Researcher: The target is a contact-dependent growth inhibition system immunity protein from Salinactinospora qingdaonensis: MSVAKGLDLLFEGYFHQDWDLDYSSREEVIRAFVQEGPRENASLALAEIDDILAEDVPERKLNKWFRHDIGSTFANEFPHPKWRNALLWYRDQLAGEIAAKDDPTAEEGAGGASF

The starting minibinder is: PEIYKIKNYTVEKYKEEKIVKLITKDGSLFIIADVKKKKVKFEFGDKEFTFAIKDLKAMAEKAKKVLQIIPDKETKEARRAVYFFFRLLLRLLR

How does it sit?

Modeller: All structures and binding effects here are computed, not measured, and may be mistaken. Along the binder's second helix, Arg79, Arg80, Arg87 and Arg91 form salt bridges with target Asp22, Glu36, Glu12 and Asp8, respectively. Binder Tyr83 hydrogen-bonds to target Asp18, with binder Phe84 packed alongside. The first strand meets target Lys5, Leu9 and Asn41.

Researcher: What happens on changing the binder's lysine 64 to arginine and phenylalanine 84 to lysine?

Modeller: Lys64 grazes target Gln17 and Asp18; Phe84 rests against target Asp8, Leu9, Glu12 and Gly13. Predicted binding is far weaker, with no reliable placement. Burying a charge where the ring sat may be costly, though neither substitution is isolated.

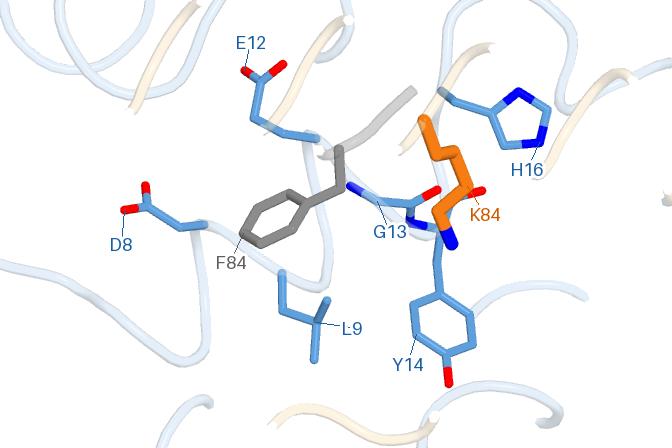
Phenylalanine 84 to lysine, overlaid on the earlier pose, with the old side chain gray, the new orange, and target residues including Leu9 and Gly13 blue. Each close-up shows one of several predicted models, with close polar atoms joined by dashes; a bond that most other predictions lack is treated as absent in the text.

Researcher: And phenylalanine 84 to leucine alone?

Modeller: Replacing that same ring makes the modelled interface deteriorate. Leucine only skims the patch, probably being too small to cover it.

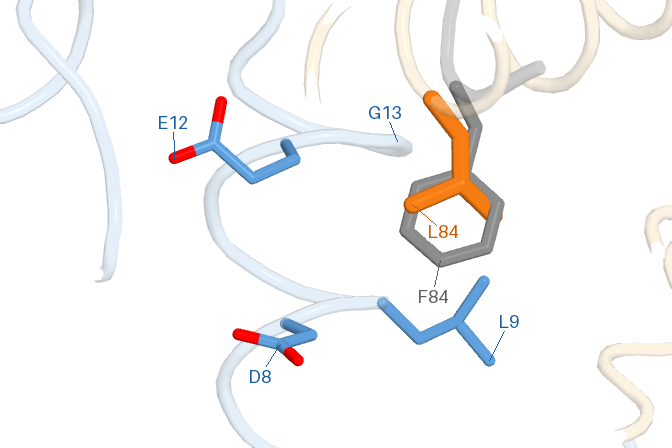
Phenylalanine 84 to leucine beside target Asp8, Leu9, Glu12 and Gly13.

Researcher: What about arginine 79 to threonine?

Modeller: Arg79 lies against target His16 and pairs with Asp22. This variant is expected to be a much weaker binder. It finds no dependable pose, plausibly because short, neutral threonine cannot replace the salt bridge.

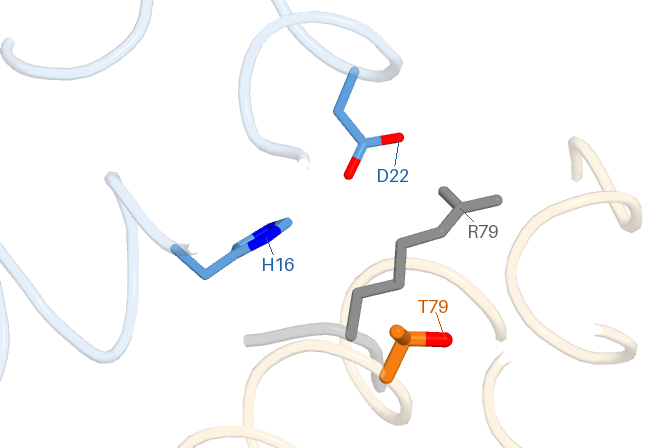
Arginine 79 to threonine near target His16 and Asp22.

Researcher: Isoleucine 3 to glutamine, with arginine 94 to aspartate?

Modeller: Ile3, in the first strand, has no consistent contact; terminal Arg94 brushes target His68. Predicted binding is about unchanged, so the starting design stays. Gln3 makes a backbone hydrogen bond to target Lys5, Asp94 sits free, and added packing elsewhere brings no evident benefit.

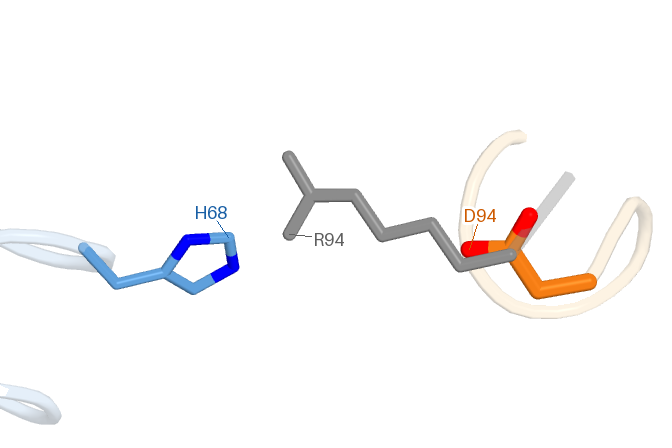
Arginine 94 to aspartate near target His68.

Researcher: How about arginine 91 to lysine?

Modeller: Arg91 pairs with target Asp8 and hydrogen-bonds to the target's Asp69 backbone. The modelled interface improves, making this the running best. Lysine keeps both bonds and adds a salt bridge to target Glu12, suggesting its compact charged tip fits between the acids.

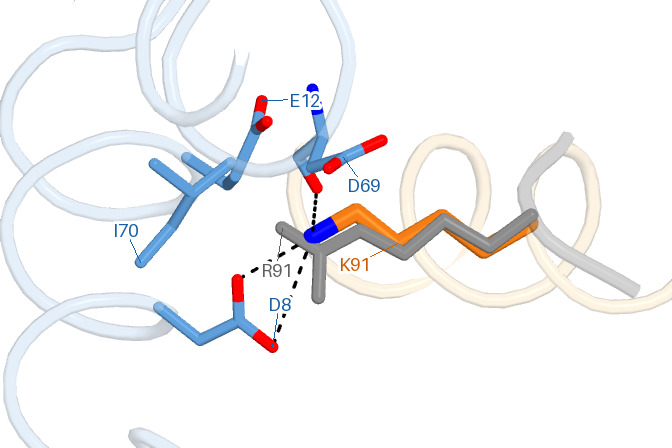
Arginine 91 to lysine among target Asp8, Glu12 and Asp69.

Researcher: Lysine 7 to glutamine, plus arginine 80 to asparagine?

Modeller: Loop residue Lys7 grazes target Glu36 and Pro38. Arg80 contacts target Gly13, Tyr14, Tyr23 and Glu36. Predicted binding is stronger, and both substitutions carry forward. Gln7 settles against target Glu36, while Asn80 trades the salt bridge for a hydrogen bond to target His16. Either could account for the gain.

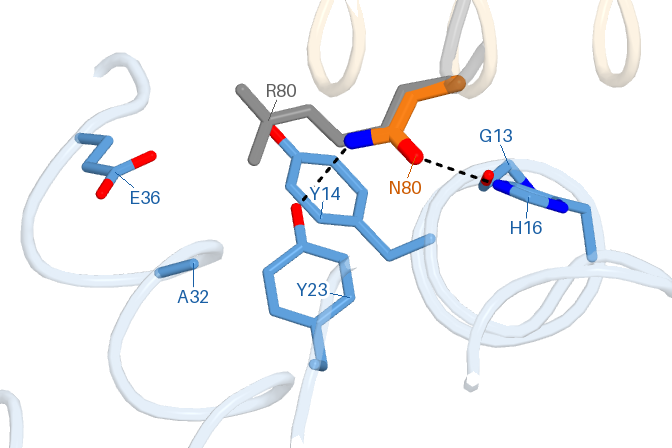
Arginine 80 to asparagine among target Tyr14, His16, Tyr23 and Glu36.

Researcher: What does leucine 88 to arginine do?

Modeller: Leu88, on the second helix, hardly reaches target Asp8. The modelled interface deteriorates sharply, leaving no trustworthy pose. So slight a contact doesn't explain this; perhaps leucine supports the binder's own fold.

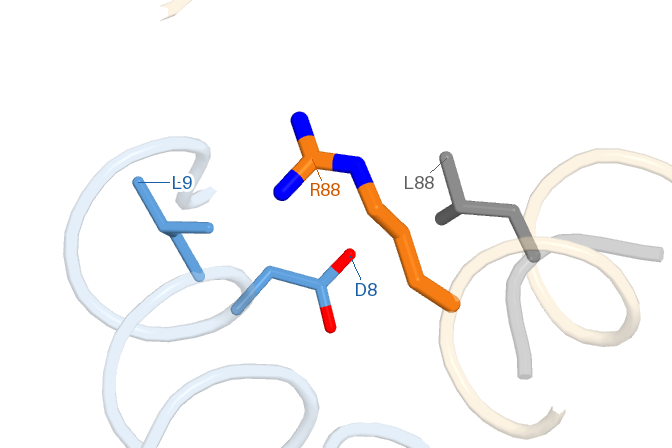
Leucine 88 to arginine, overlaid on the earlier pose near target Asp8 and Leu9.

Researcher: Glutamine 7 to phenylalanine, lysine 62 to glutamine and asparagine 80 to alanine?

Modeller: Gln7 meets target Glu36, first-helix Lys62 has no steady partner, and Asn80 hydrogen-bonds to target His16 and Tyr23. Predicted binding is much weaker. Phe7 retains its contact, but Ala80 touches only target Gly13. The lost hydrogen bonds may contribute.

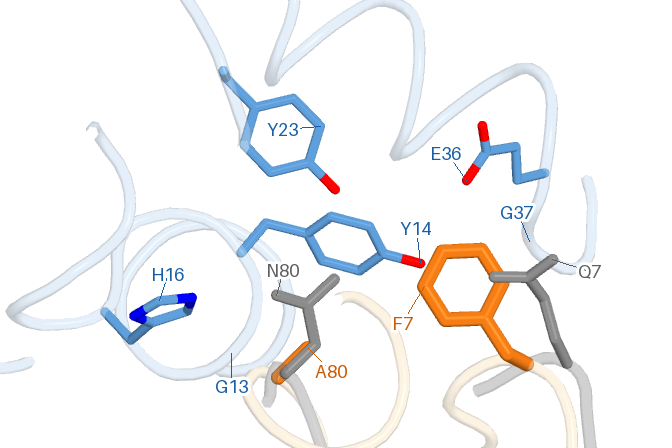
Asparagine 80 to alanine and glutamine 7 to phenylalanine, with target Gly13, His16, Tyr23 and Glu36.

Researcher: And glutamine 7 to phenylalanine by itself?

Modeller: With just that neighbour of target Glu36 replaced, a far weaker binder is expected. No convincing pose emerges; a bulky nonpolar ring may suit the acidic surroundings poorly.

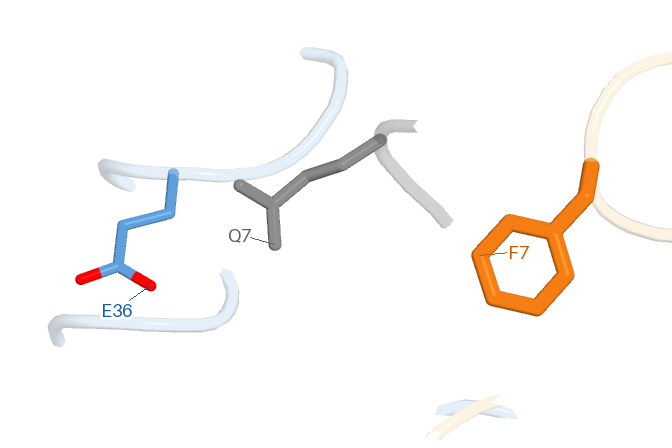
Glutamine 7 to phenylalanine, overlaid on the earlier pose near target Glu36.

Researcher: Arginine 79 to serine, tyrosine 83 to glycine and lysine 91 to phenylalanine?

Modeller: Their partners include target Asp22, Asp18 and Asp8, respectively. The modelled interface deteriorates severely, and placement becomes uncertain. Stripping polar partners from these acids probably hurts, and glycine may also loosen the helix.

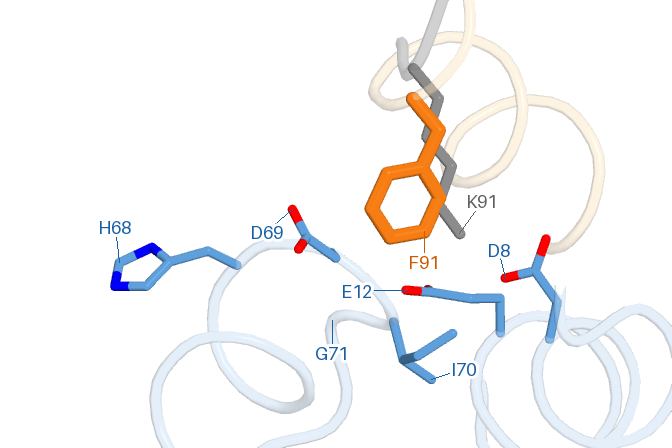
Lysine 91 to phenylalanine, overlaid on the earlier pose near target Asp8, Glu12 and Asp69.

Researcher: How does phenylalanine 84 to leucine fare in the running best?

Modeller: The ring still covers target Asp8, Leu9, Glu12 and Gly13. Predicted binding is again weaker. Leucine packs here but misses target Asp8, consistent with a preference for the broader ring.

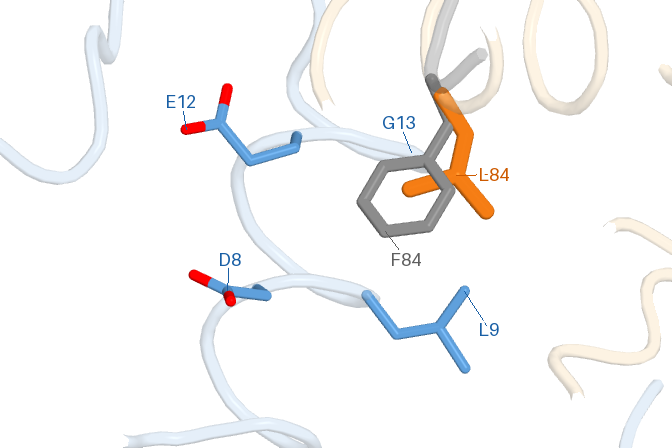
Phenylalanine 84 to leucine against target Asp8, Leu9, Glu12 and Gly13.

Researcher: Isoleucine 3 to valine, with leucine 88 to arginine?

Modeller: Ile3 now has a backbone hydrogen bond to target Lys5, and Leu88 skims target Asp8. The variant is expected to bind far more weakly and lacks a settled pose. Arg88 alone does likewise, so valine's effect is unclear.

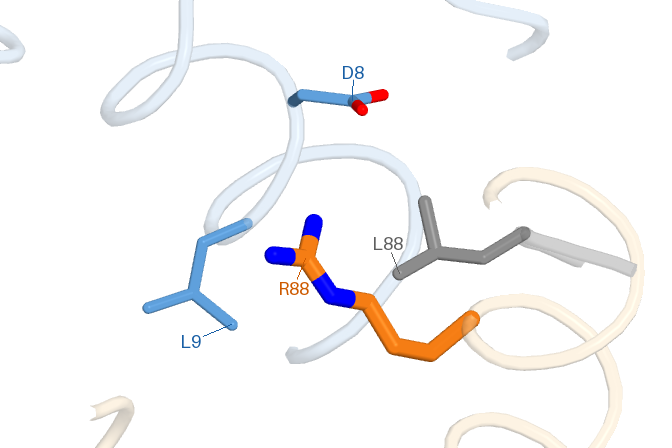
Leucine 88 to arginine, superimposed on the earlier pose beside target Asp8 and Leu9.

Researcher: Glutamine 7 to phenylalanine, lysine 64 to arginine and leucine 88 to arginine?

Modeller: Gln7 rests on target Glu36, Lys64 brushes target Gln17 and Asp18, and Leu88 grazes target Asp8. Predicted binding is much weaker, without a reliable arrangement. Phe7 and Arg88 are each damaging alone, so this says little about Arg64.

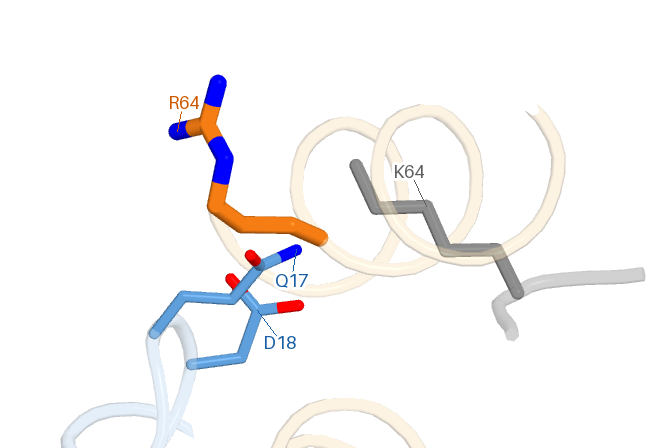
Lysine 64 to arginine, overlaid on the earlier pose near target Gln17 and Asp18.

Researcher: What about arginine 94 to asparagine?

Modeller: Arg94 now hydrogen-bonds to the backbone of target His68. The modelled interface holds roughly level, and the running best keeps arginine. Asn94 has no lasting contact, suggesting that bond adds little.

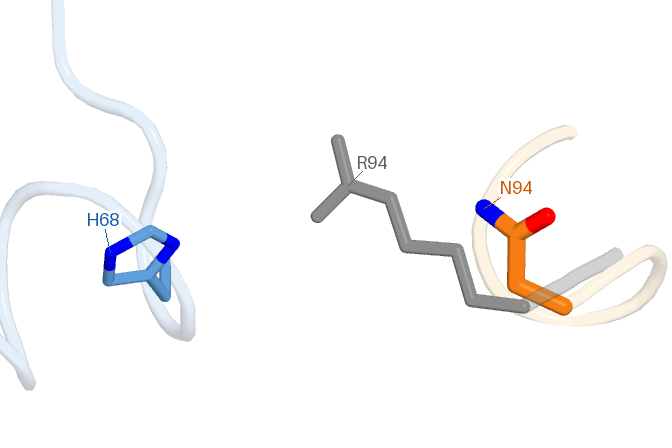
Arginine 94 to asparagine near target His68.

Researcher: Lysine 13 to glutamate, glutamine 68 to asparagine and leucine 88 to arginine?

Modeller: Neither second-strand Lys13 nor first-helix Gln68 steadily touches the target; Leu88 just reaches target Asp8. A much weaker binder is expected. The pose shifts, none of the new residues engages, and packing against target His16 and Tyr14 is reduced. Arg88 is the likeliest cause, given its effect alone.

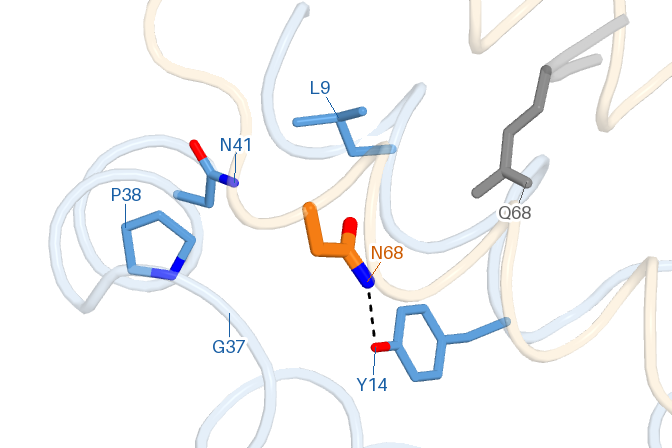
Glutamine 68 to asparagine, with the old binder overlaid on the new pose and target Leu9, Tyr14 and Asn41 drawn.

Researcher: Isoleucine 6 to lysine, lysine 76 to arginine and phenylalanine 84 to methionine?

Modeller: First-strand Ile6 nestles against target Leu9 and Tyr14, second-helix Lys76 pairs with target Glu36, and Phe84 covers its usual patch. The modelled interface deteriorates greatly, with no credible pose. Adding charge at a hydrophobic contact and losing the ring could both matter.

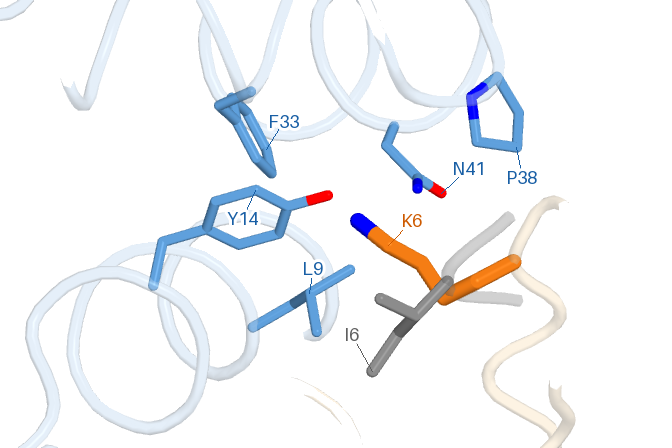
Isoleucine 6 to lysine, overlaid on the earlier pose near target Leu9 and Tyr14.

Researcher: Lysine 5 to asparagine, alanine 60 to serine and asparagine 80 to histidine?

Modeller: Binder Lys5 has a backbone hydrogen bond to target Asn41, first-helix Ala60 grazes target Gln17, and Asn80 contacts target Gly13, Tyr14, His16 and Tyr23. Predicted binding is stronger, and this becomes the running best. Asn5 and Ser60 keep the old contacts. His80 gives up target Gly13 and His16 but lies against both tyrosines, still hydrogen-bonding to Tyr23. That aromatic packing may help, though no variant isolates it.

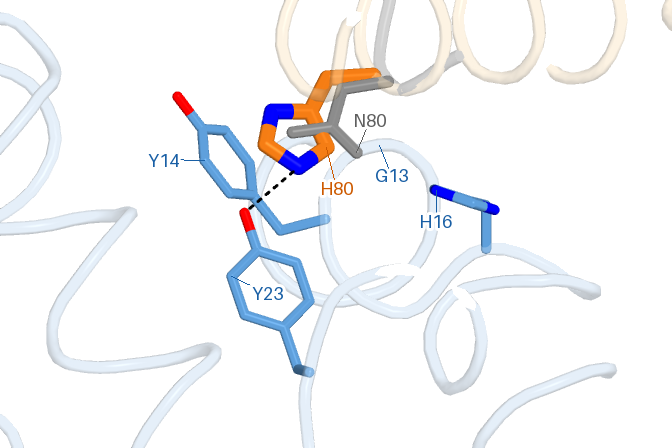
Asparagine 80 to histidine among target Gly13, Tyr14, His16 and Tyr23.

Researcher: Glutamate 2 to arginine, isoleucine 6 to glutamine and glutamine 7 to methionine?

Modeller: First-strand Glu2 brushes target Val3 and Lys5, Ile6 meets target Leu9 and Tyr14, and Gln7 touches target Glu36. The modelled interface deteriorates. Yet Arg2 pairs with target Asp8, Gln6 hydrogen-bonds to target Tyr14 and Asn41, and Met7 reaches target Gly37 and Pro38. Possibly the new polar bonds don't repay the cost of shedding water.

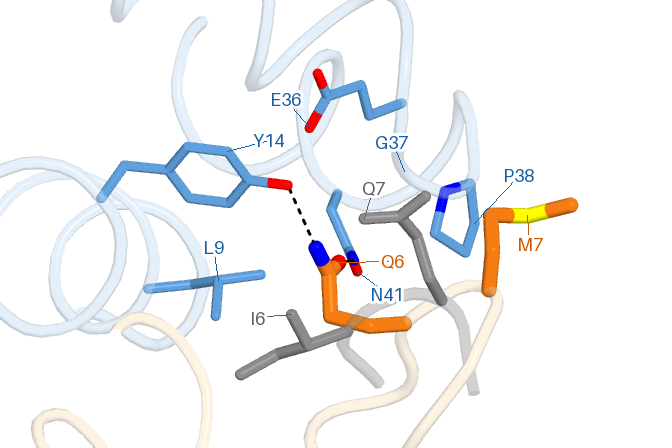
Isoleucine 6 to glutamine and glutamine 7 to methionine, with target Leu9, Tyr14, Pro38 and Asn41.

Researcher: Which design is best overall?

Modeller: The one carrying Asn5, Gln7, Ser60, His80 and Lys91, expected to be a far stronger binder than the start: PEIYNIQNYTVEKYKEEKIVKLITKDGSLFIIADVKKKKVKFEFGDKEFTFAIKDLKAMSEKAKKVLQIIPDKETKEARHAVYFFFRLLLKLLR

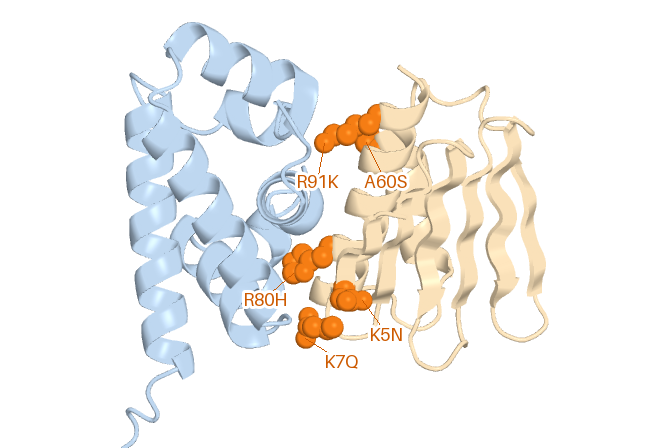
The final complex, with the target pale blue, the binder pale orange and side chains differing from the start as orange spheres.

Researcher: What does this target want from a binder?

Modeller: The predictions favor a helix presenting positive charges to the target's acids: binder Arg79 to Asp22, Arg87 to Glu12, and Lys91 to Asp8 and Glu12, with Lys76 meeting Glu36. Between them sit the binder's rings: Phe84 over target Leu9 and Gly13, Tyr83 bonding to target Asp18, and His80 against the target's tyrosines. Beside the helix, the favored design has backbone hydrogen bonds from its first strand, hydrophobic Ile6 and polar Gln7, while position 94 appears tolerant.

The predictions disfavor arginine at binder position 88, phenylalanine at 7, threonine at 79 and leucine at 84. Charged or polar residues at 6 also look unfavorable, though that evidence comes only from combined substitutions.